Student: The target is a DUF7768 domain-containing protein from Bacillota.

Target sequence: MQDRKLIYIASPLKGDIERNIRRATGYCRYVYAQGGIPLAPHVIFTQFLEDGIPADREAGRAMGLTLLAKCQELWAFGEPVSEGMKAEIAAAEAKGIKVRRFNNRCEPLEM

Starting minibinder: MSEEEKAFEEAFAKFEEYMKPRAKFLPKLNVYLNHIDNGDSAEAIFKALEEAMEALLKMVRARQRFQKAAKVYQKKAGTSLAELMAKLNKKLNS

The predicted pose of the binder on its target:
Amino acid sequence: MQDRKLIYIASPLKGDIERNIRRATGYCRYVYAQGGIPLAPHVIFTQFLEDGIPADREAGRAMGLTLLAKCQELWAFGEPVSEGMKAEIAAAEAKGIKVRRFNNRCEPLEM
Amino acid sequence: MSEEEKAFEEAFAKFEEYMKPRAKFLPKLNVYLNHIDNGDSAEAIFKALEEAMEALLKMVRARQRFQKAAKVYQKKAGTSLAELMAKLNKKLNS
């Protein structure tokens, strides 16, 4: 039986995509170790879409927001917060979803 | 064969290489999501996620190689990525 919270992971993707996916895997592992169920829609789902096609980029954002609505919390990893992450955080706040901030070493930035 | 035609054939070859790990990744993602929907143990959910993320890395590596070949063709042909993707999907499904 599963009682753990579903945690939306917001983290960078743009730039070194492979490194950012490896980092996101570590963030997922950290969320799991903290008793949550990790979900990383931006990192995972945007890989089906081509960011160079504006409609695909917009579809990826829309899917992420739909999945965010199913999560109990959003955990944002890494500094600085990217523009994509800002949009996800704003959406979480608008929905009353608790937001927690961490650096890329999974250390809390807000206590 | 022209330089543009050579570039298109290279883009198509890399597109085919990208489509294979993409097809392997999608079922693993679905397994992960189904475990969540079923309320399965956290261990089963996380194991499925790790498998999906490993497959994702393989797909991304192939996608990056495709993206490099796609840019070469786009530069020679003066076309958008959307136009190239339409041609590649048509050829793949023909």

All structures and effects on binding here are computed predictions, not measurements. What happens with glutamine in place of the binder's Tyr18 and arginine in place of Phe25?

Tutor: The modelled interface deteriorates sharply, and no reliable pose emerges. In the starting design, Phe25 rests against the target's Ile44 and Phe48, while Tyr18 only grazes the target. A charge probably suits that greasy patch poorly, though the two mutations are not separated.

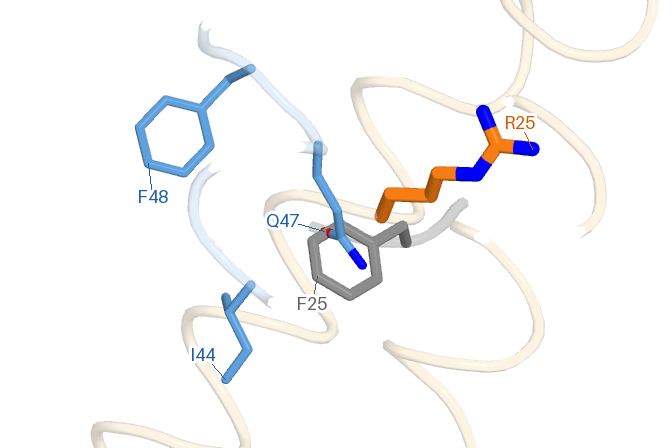
Arginine in place of binder Phe25, with the old side chain gray, the new one orange, and target Ile44, Gln47 and Phe48 blue. Here and below, any dashes link polar atoms that lie close in one sampled model; the text counts only contacts that most of the models share.

Student: What about tryptophan in place of Phe25 and asparagine in place of Arg63?

Tutor: The modelled interaction gets much weaker, leaving the binder's placement uncertain. Arg63 normally hydrogen-bonds to the target's Gln47 and Leu49 backbone and forms a salt bridge with its Glu50. Short, neutral asparagine is unlikely to do all that, and tryptophan may crowd its own site.

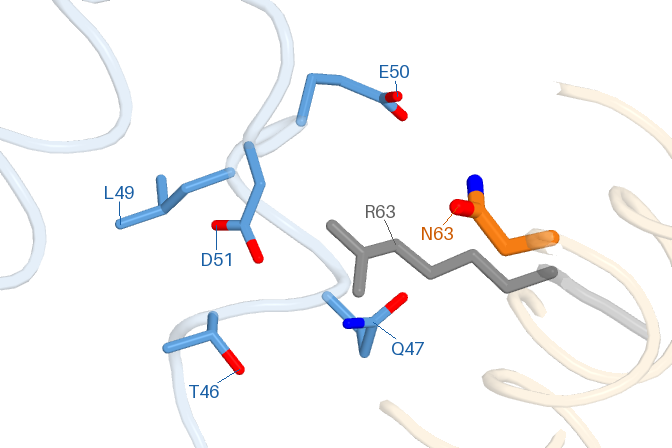
Asparagine in place of binder Arg63, near target Gln47, Leu49 and Glu50.

Student: And threonine in place of the binder's Leu49, with tyrosine in place of Arg63?

Tutor: The modelled interface deteriorates, with no dependable structure to inspect. Threonine may be too small to match the leucine's packing against target Cys28 and Pro38, and tyrosine lacks the charge for arginine's salt bridge.

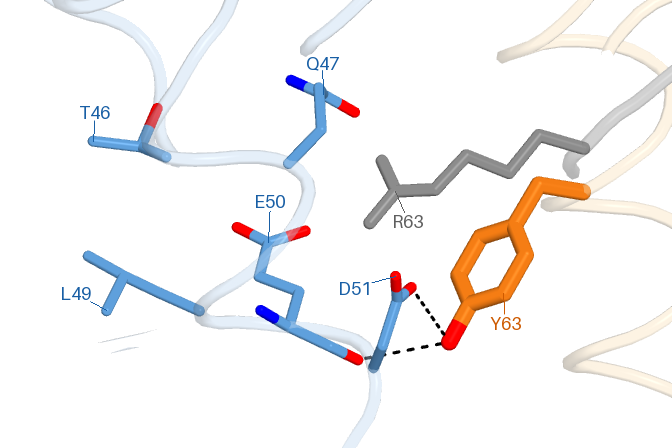
Tyrosine in place of binder Arg63, near target Gln47, Leu49 and Glu50.

Student: How does tyrosine in place of binder Leu49 fare with lysine in place of Gln67?

Tutor: This pair weakens the modelled interaction. It enlarges a packed side chain and replaces a hydrogen-bond partner of target Glu50, but the pose is too uncertain to show which matters.

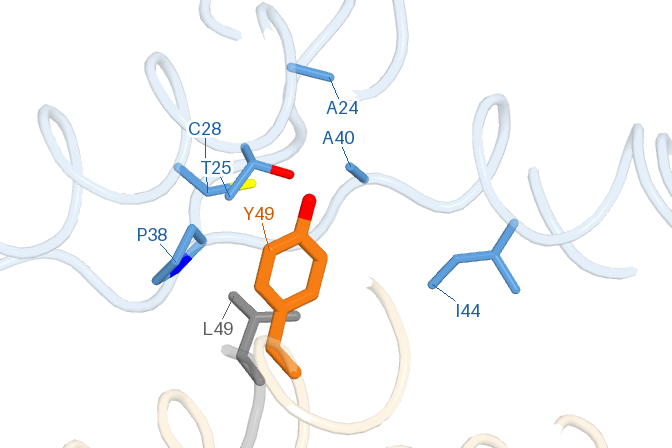
Tyrosine in place of binder Leu49, near target Cys28, Pro38 and Ile44.

Student: Suppose tyrosine in place of Leu49 comes with serine in place of Ala42.

Tutor: Again the modelled interface deteriorates. Tyrosine keeps target Cys28 but trades Pro38 for Ala40 and Ile44, while serine touches target Ile37 where alanine meets Arg4. Elsewhere, binder Met53 and Leu57 lose target Thr25 and Arg22, although binder Asp37 gains a salt bridge to target Lys70. The larger ring may shift how the helix sits.

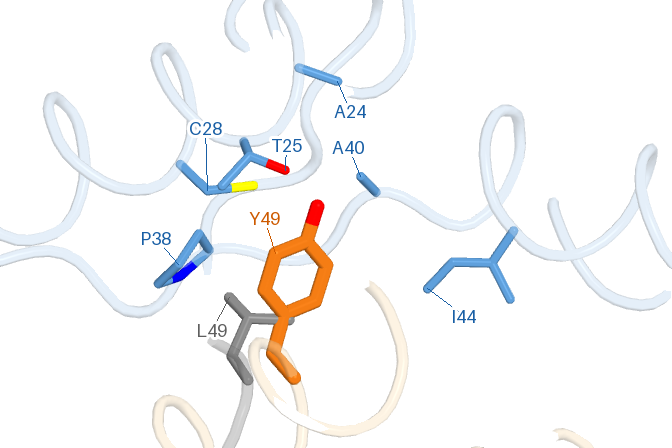
Tyrosine in place of binder Leu49, beside target Cys28, Ala40 and Ile44.

Student: What of phenylalanine in place of Tyr18 and glutamate in place of Arg63?

Tutor: The modelled interaction becomes far weaker, and no trustworthy pose remains. Glutamate puts a negative charge where arginine pairs with target Glu50, so repulsion is a plausible cause, though the lost hydroxyl at position 18 could contribute.

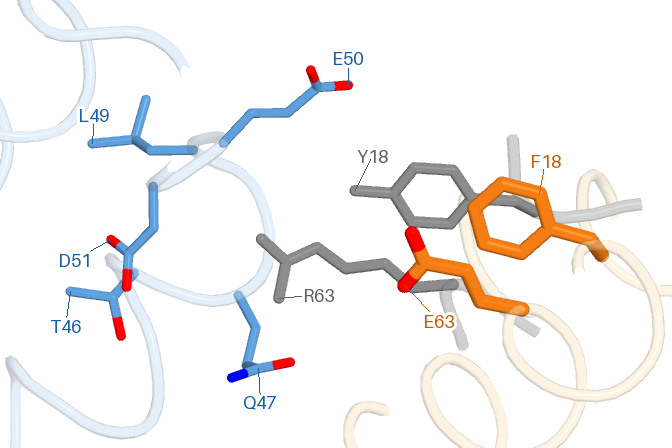
Glutamate in place of binder Arg63 and phenylalanine in place of Tyr18, with target Gln47, Glu50 and Asp51.

Student: And phenylalanine in place of both Tyr18 and Tyr32 on the binder?

Tutor: The modelled interface deteriorates badly, without a settled pose. Binder Tyr32 lies against target Leu39 and hydrogen-bonds to the backbone of target Pro38. Phenylalanine keeps the ring but cannot make that bond, though either hydroxyl loss could matter.

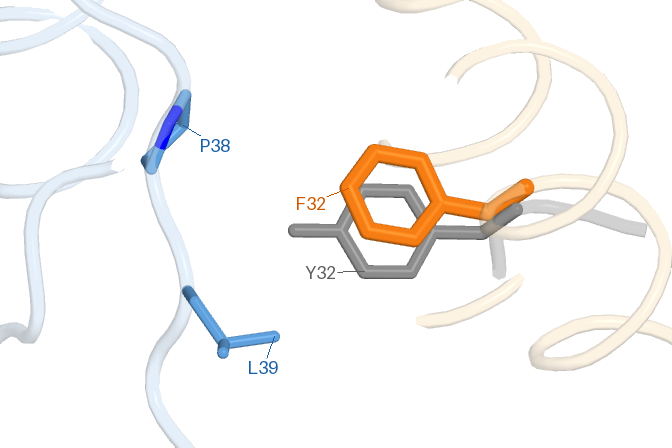
Phenylalanine in place of binder Tyr32, overlaid on the starting pose beside target Pro38 and Leu39.

Student: What does aspartate in place of Gly39 do alongside glutamine in place of Met59?

Tutor: The modelled interaction gets much weaker, and the new contacts are uncertain. Gly39 only brushes target Gln2, but its loop may tolerate a negative charge poorly. Met59 leans on target Gln47, and a more polar side chain may pack there less well.

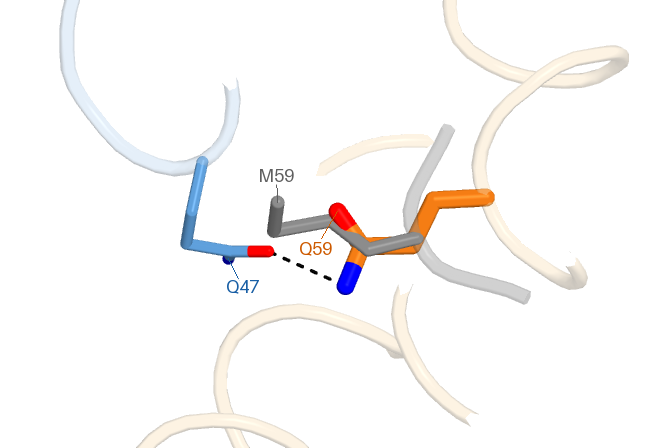
Glutamine in place of binder Met59, beside target Gln47.

Student: How about phenylalanine in place of Leu26 and tyrosine in place of Phe46?

Tutor: The modelled interface holds about level. Position 26 still meets target Phe48, and Tyr46 keeps target Arg29 and Tyr32 while adding Pro38. Binder Asp40 and Ala82 lose their contacts with target Gln2 and Ile53. Both rings seem tolerated, but neither is carried forward.

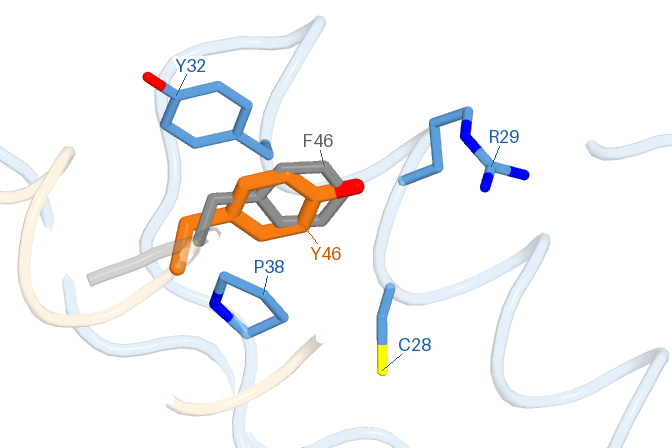
Tyrosine in place of binder Phe46, near target Arg29, Tyr32 and Pro38.

Student: And leucine in place of Phe46, with valine in place of Arg61?

Tutor: Here the modelled interaction gets weaker. Leucine keeps target Tyr32 but loses Arg29, and valine touches target Glu18 without arginine's salt bridge. Shorter reach and lost charge pairing may both count, and new bonds from binder Tyr18 and Arg22 to target Asp51 do not compensate.

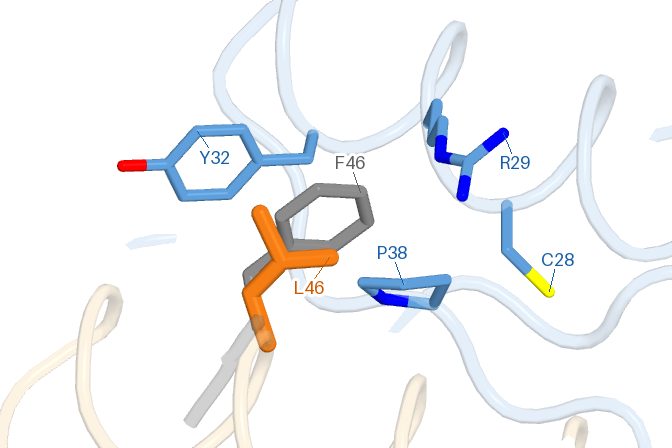
Leucine in place of binder Phe46, near target Arg29 and Tyr32.

Student: What follows from tyrosine in place of Gly39 and methionine in place of Gln64?

Tutor: The modelled interaction is essentially unchanged, so the start remains the running best. Tyrosine skims target Gln2 as glycine does, and methionine finds no steady partner where glutamine grazes target Ile17 and Glu18. Both positions look peripheral.

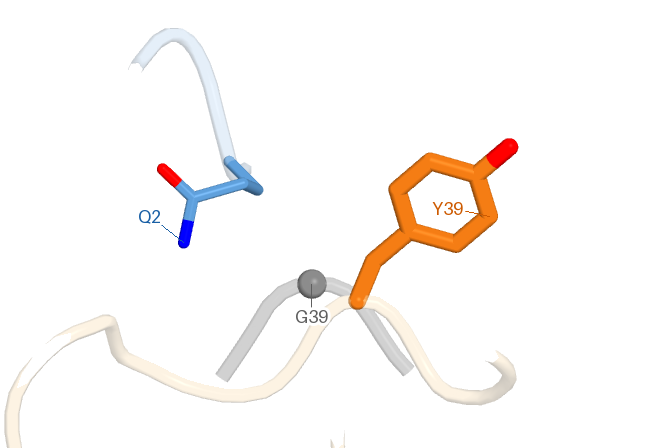
Tyrosine in place of binder Gly39, beside target Gln2.

Student: What about glutamine in place of Leu33 and aspartate in place of Phe46?

Tutor: The modelled interface deteriorates severely, with no credible pose. Leu33 ordinarily covers target Phe45, and Phe46 lies against target Arg29 and Tyr32. Although aspartate could in principle pair with that arginine, the lost nonpolar packing probably dominates.

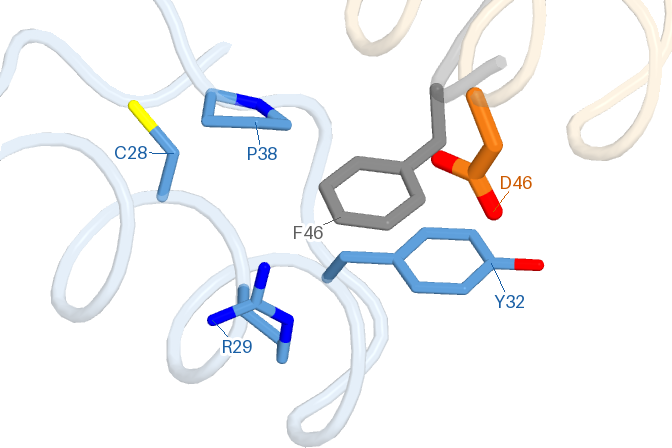
Aspartate in place of binder Phe46, overlaid on the starting pose near target Arg29 and Tyr32.

Student: And leucine in place of Met53, with phenylalanine in place of Met59?

Tutor: The modelled interaction weakens, and the binder's position is unclear. Met53 fits against target Thr25 and Ile44, and Met59 against target Gln47. Both replacements stay hydrophobic, so the contacts offer no clear explanation.

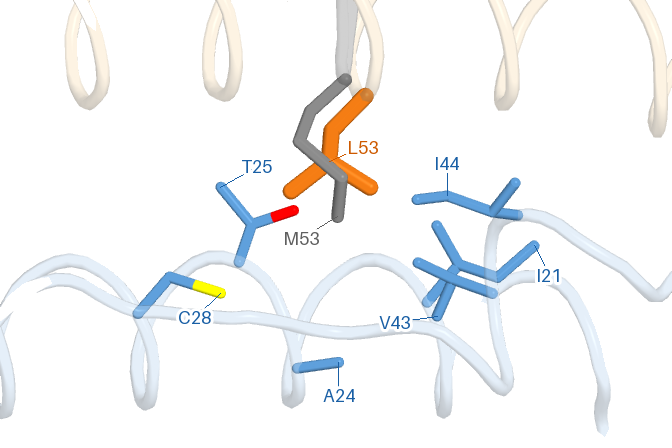
Leucine in place of binder Met53, near target Thr25 and Ile44.

Student: How does tryptophan in place of Leu29 do with glutamine in place of Met59?

Tutor: The modelled interface deteriorates greatly, and the pose is unreliable. Leu29 nestles among target Ile44, Phe45 and Phe48, where tryptophan may be too bulky. The glutamine could share the blame.

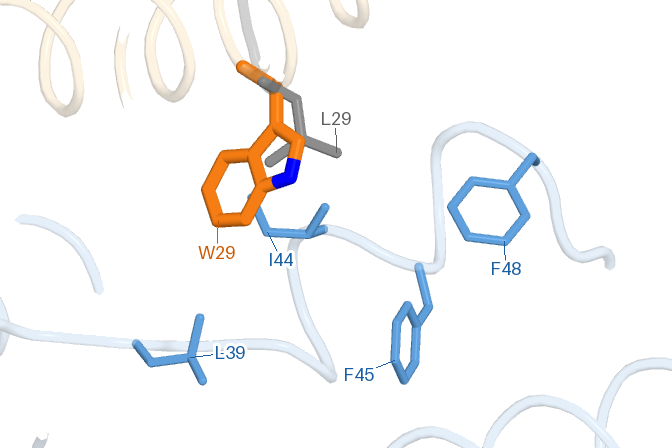
Tryptophan in place of binder Leu29, near target Ile44, Phe45 and Phe48.

Student: What about lysine in place of Ala42 and asparagine in place of Met53?

Tutor: This variant's modelled interaction is far weaker, with no convincing pose. Short, polar asparagine probably cannot replace methionine's packing against target Thr25 and Ile44. Lysine's part, where alanine meets target Arg4, is unclear.

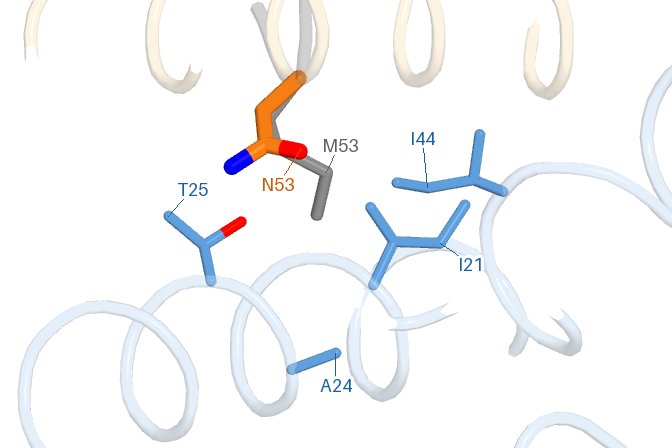
Asparagine in place of binder Met53, overlaid on the starting pose near target Thr25 and Ile44.

Student: And isoleucine in place of Leu29, with glutamine in place of Met59?

Tutor: The modelled interaction gets weaker, though less drastically than with tryptophan at position 29. Since both variants share the glutamine, isoleucine seems the better fit for target Ile44, Phe45 and Phe48. No firm pose shows why, and isoleucine's own cost relative to leucine is unknown.

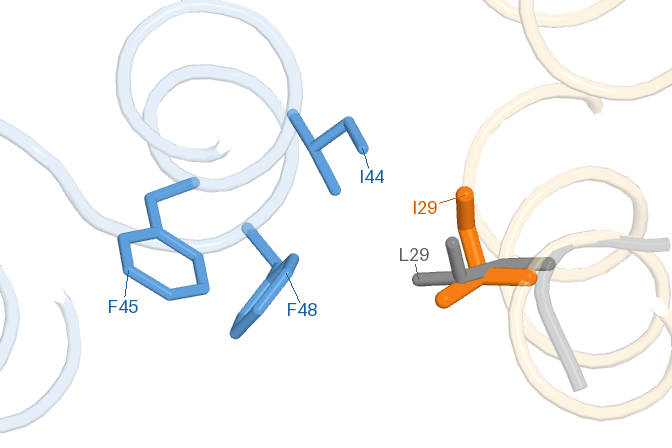
Isoleucine in place of binder Leu29, near target Ile44, Phe45 and Phe48.

Student: What happens with tryptophan in place of Val60 and glutamate in place of Arg61?

Tutor: The modelled interface deteriorates, leaving the pose in doubt. Tryptophan may overfill valine's spot against target Ile21 and Gln47, and glutamate may repel target Glu18, arginine's salt-bridge partner.

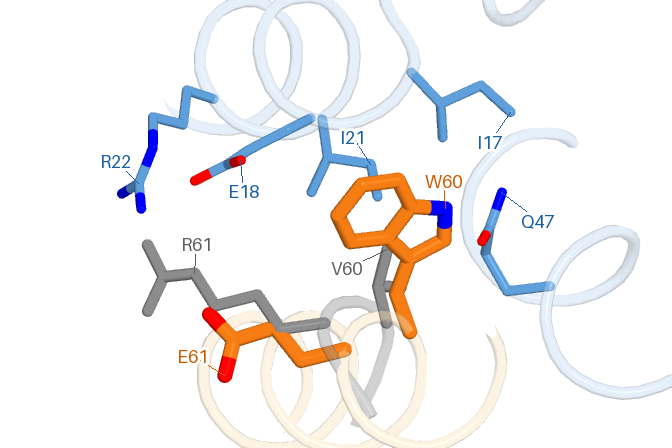
Tryptophan in place of binder Val60 and glutamate in place of Arg61, near target Glu18, Ile21 and Gln47.

Student: And methionine in place of the binder's Glu50, with valine in place of Met85?

Tutor: The modelled interaction gets much stronger, making this variant the running best. Methionine gives up glutamate's salt bridge with target Arg29 and instead lies against Thr25, Cys28 and Arg29. Position 85 only skims target Ile53, before and after. Nonpolar packing along that target helix may be worth more than the charge pair, though neither mutation is isolated.

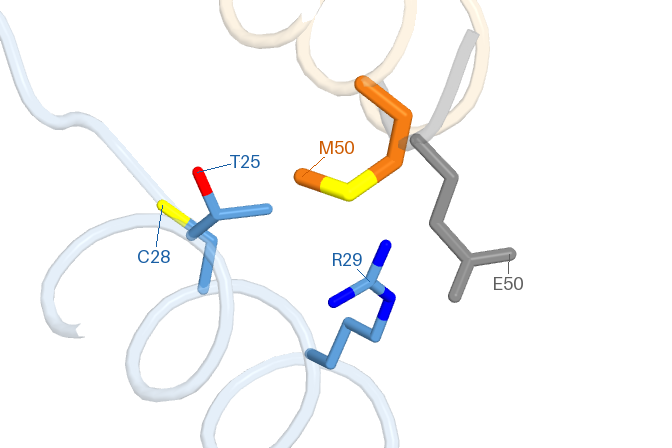
Methionine in place of binder Glu50, beside target Thr25, Cys28 and Arg29.

Student: On that background, what about arginine in place of Ala42 and leucine in place of Met53?

Tutor: The modelled interface improves, and both mutations are kept. Where alanine touches target Arg4 and Ile37, arginine stretches along target Tyr32, Gly35 and Ile37 and hydrogen-bonds to the backbones of Tyr32 and Gly36. Leucine keeps target Thr25 and trades Ala24 and Ile44 for Phe45. The new hydrogen bonds plausibly help, while leucine also appears in a losing variant, so its contribution is unclear.

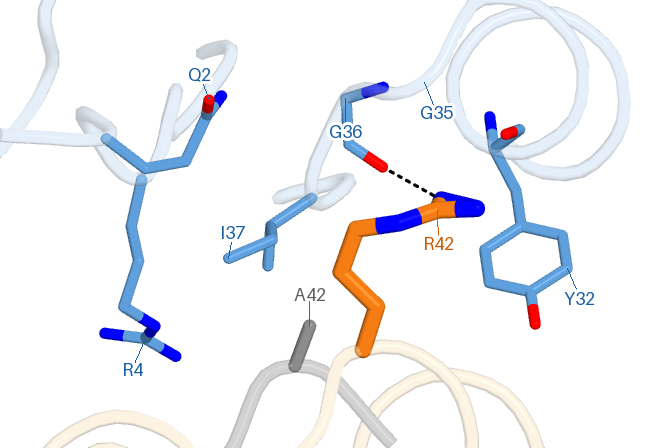
Arginine in place of binder Ala42, beside target Tyr32, Gly35, Gly36 and Ile37.

Student: Which design ranks best overall?

Tutor: That variant, carrying Arg42, Met50, Leu53 and Val85. Its modelled interaction is far stronger than the start's.

Final sequence: MSEEEKAFEEAFAKFEEYMKPRAKFLPKLNVYLNHIDNGDSREAIFKALMEALEALLKMVRARQRFQKAAKVYQKKAGTSLAELVAKLNKKLNS

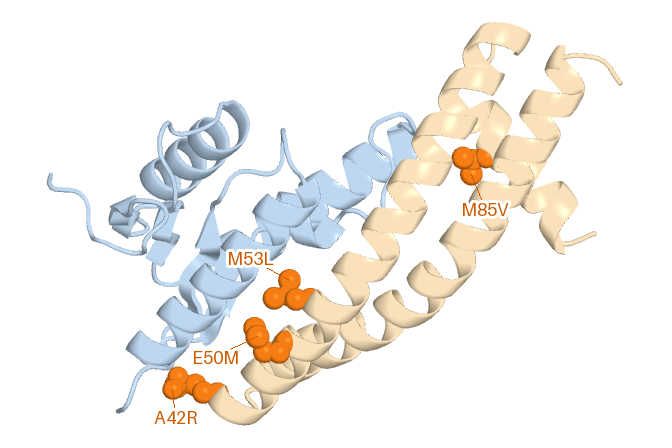
The final complex, with the target pale blue, the binder pale orange, and side chains that differ from the start as orange spheres.

Student: What does this target want from a binder?

Tutor: The predictions favor a hydrophobic face spanning two binder helices. On the first, Phe25, Leu26 and Leu29 cover the patch around target Phe45 and Phe48. On the second, an aromatic ring at 46 meets target Arg29 and Tyr32, while medium-sized nonpolar side chains at 49, 50 and 53 gather around target Thr25 and Cys28.

Around that core, they favor polar anchors: binder Tyr32 and Arg42 bonding to the target's backbone, and Arg61 and Arg63 pairing with target Glu18 and Glu50. They disfavor variants with charged or short polar residues at 25, 33, 46 or 53, large rings at 29, 49 or 60, or acids at 61 or 63. Because the mutations come in pairs, each single-position preference remains an inference.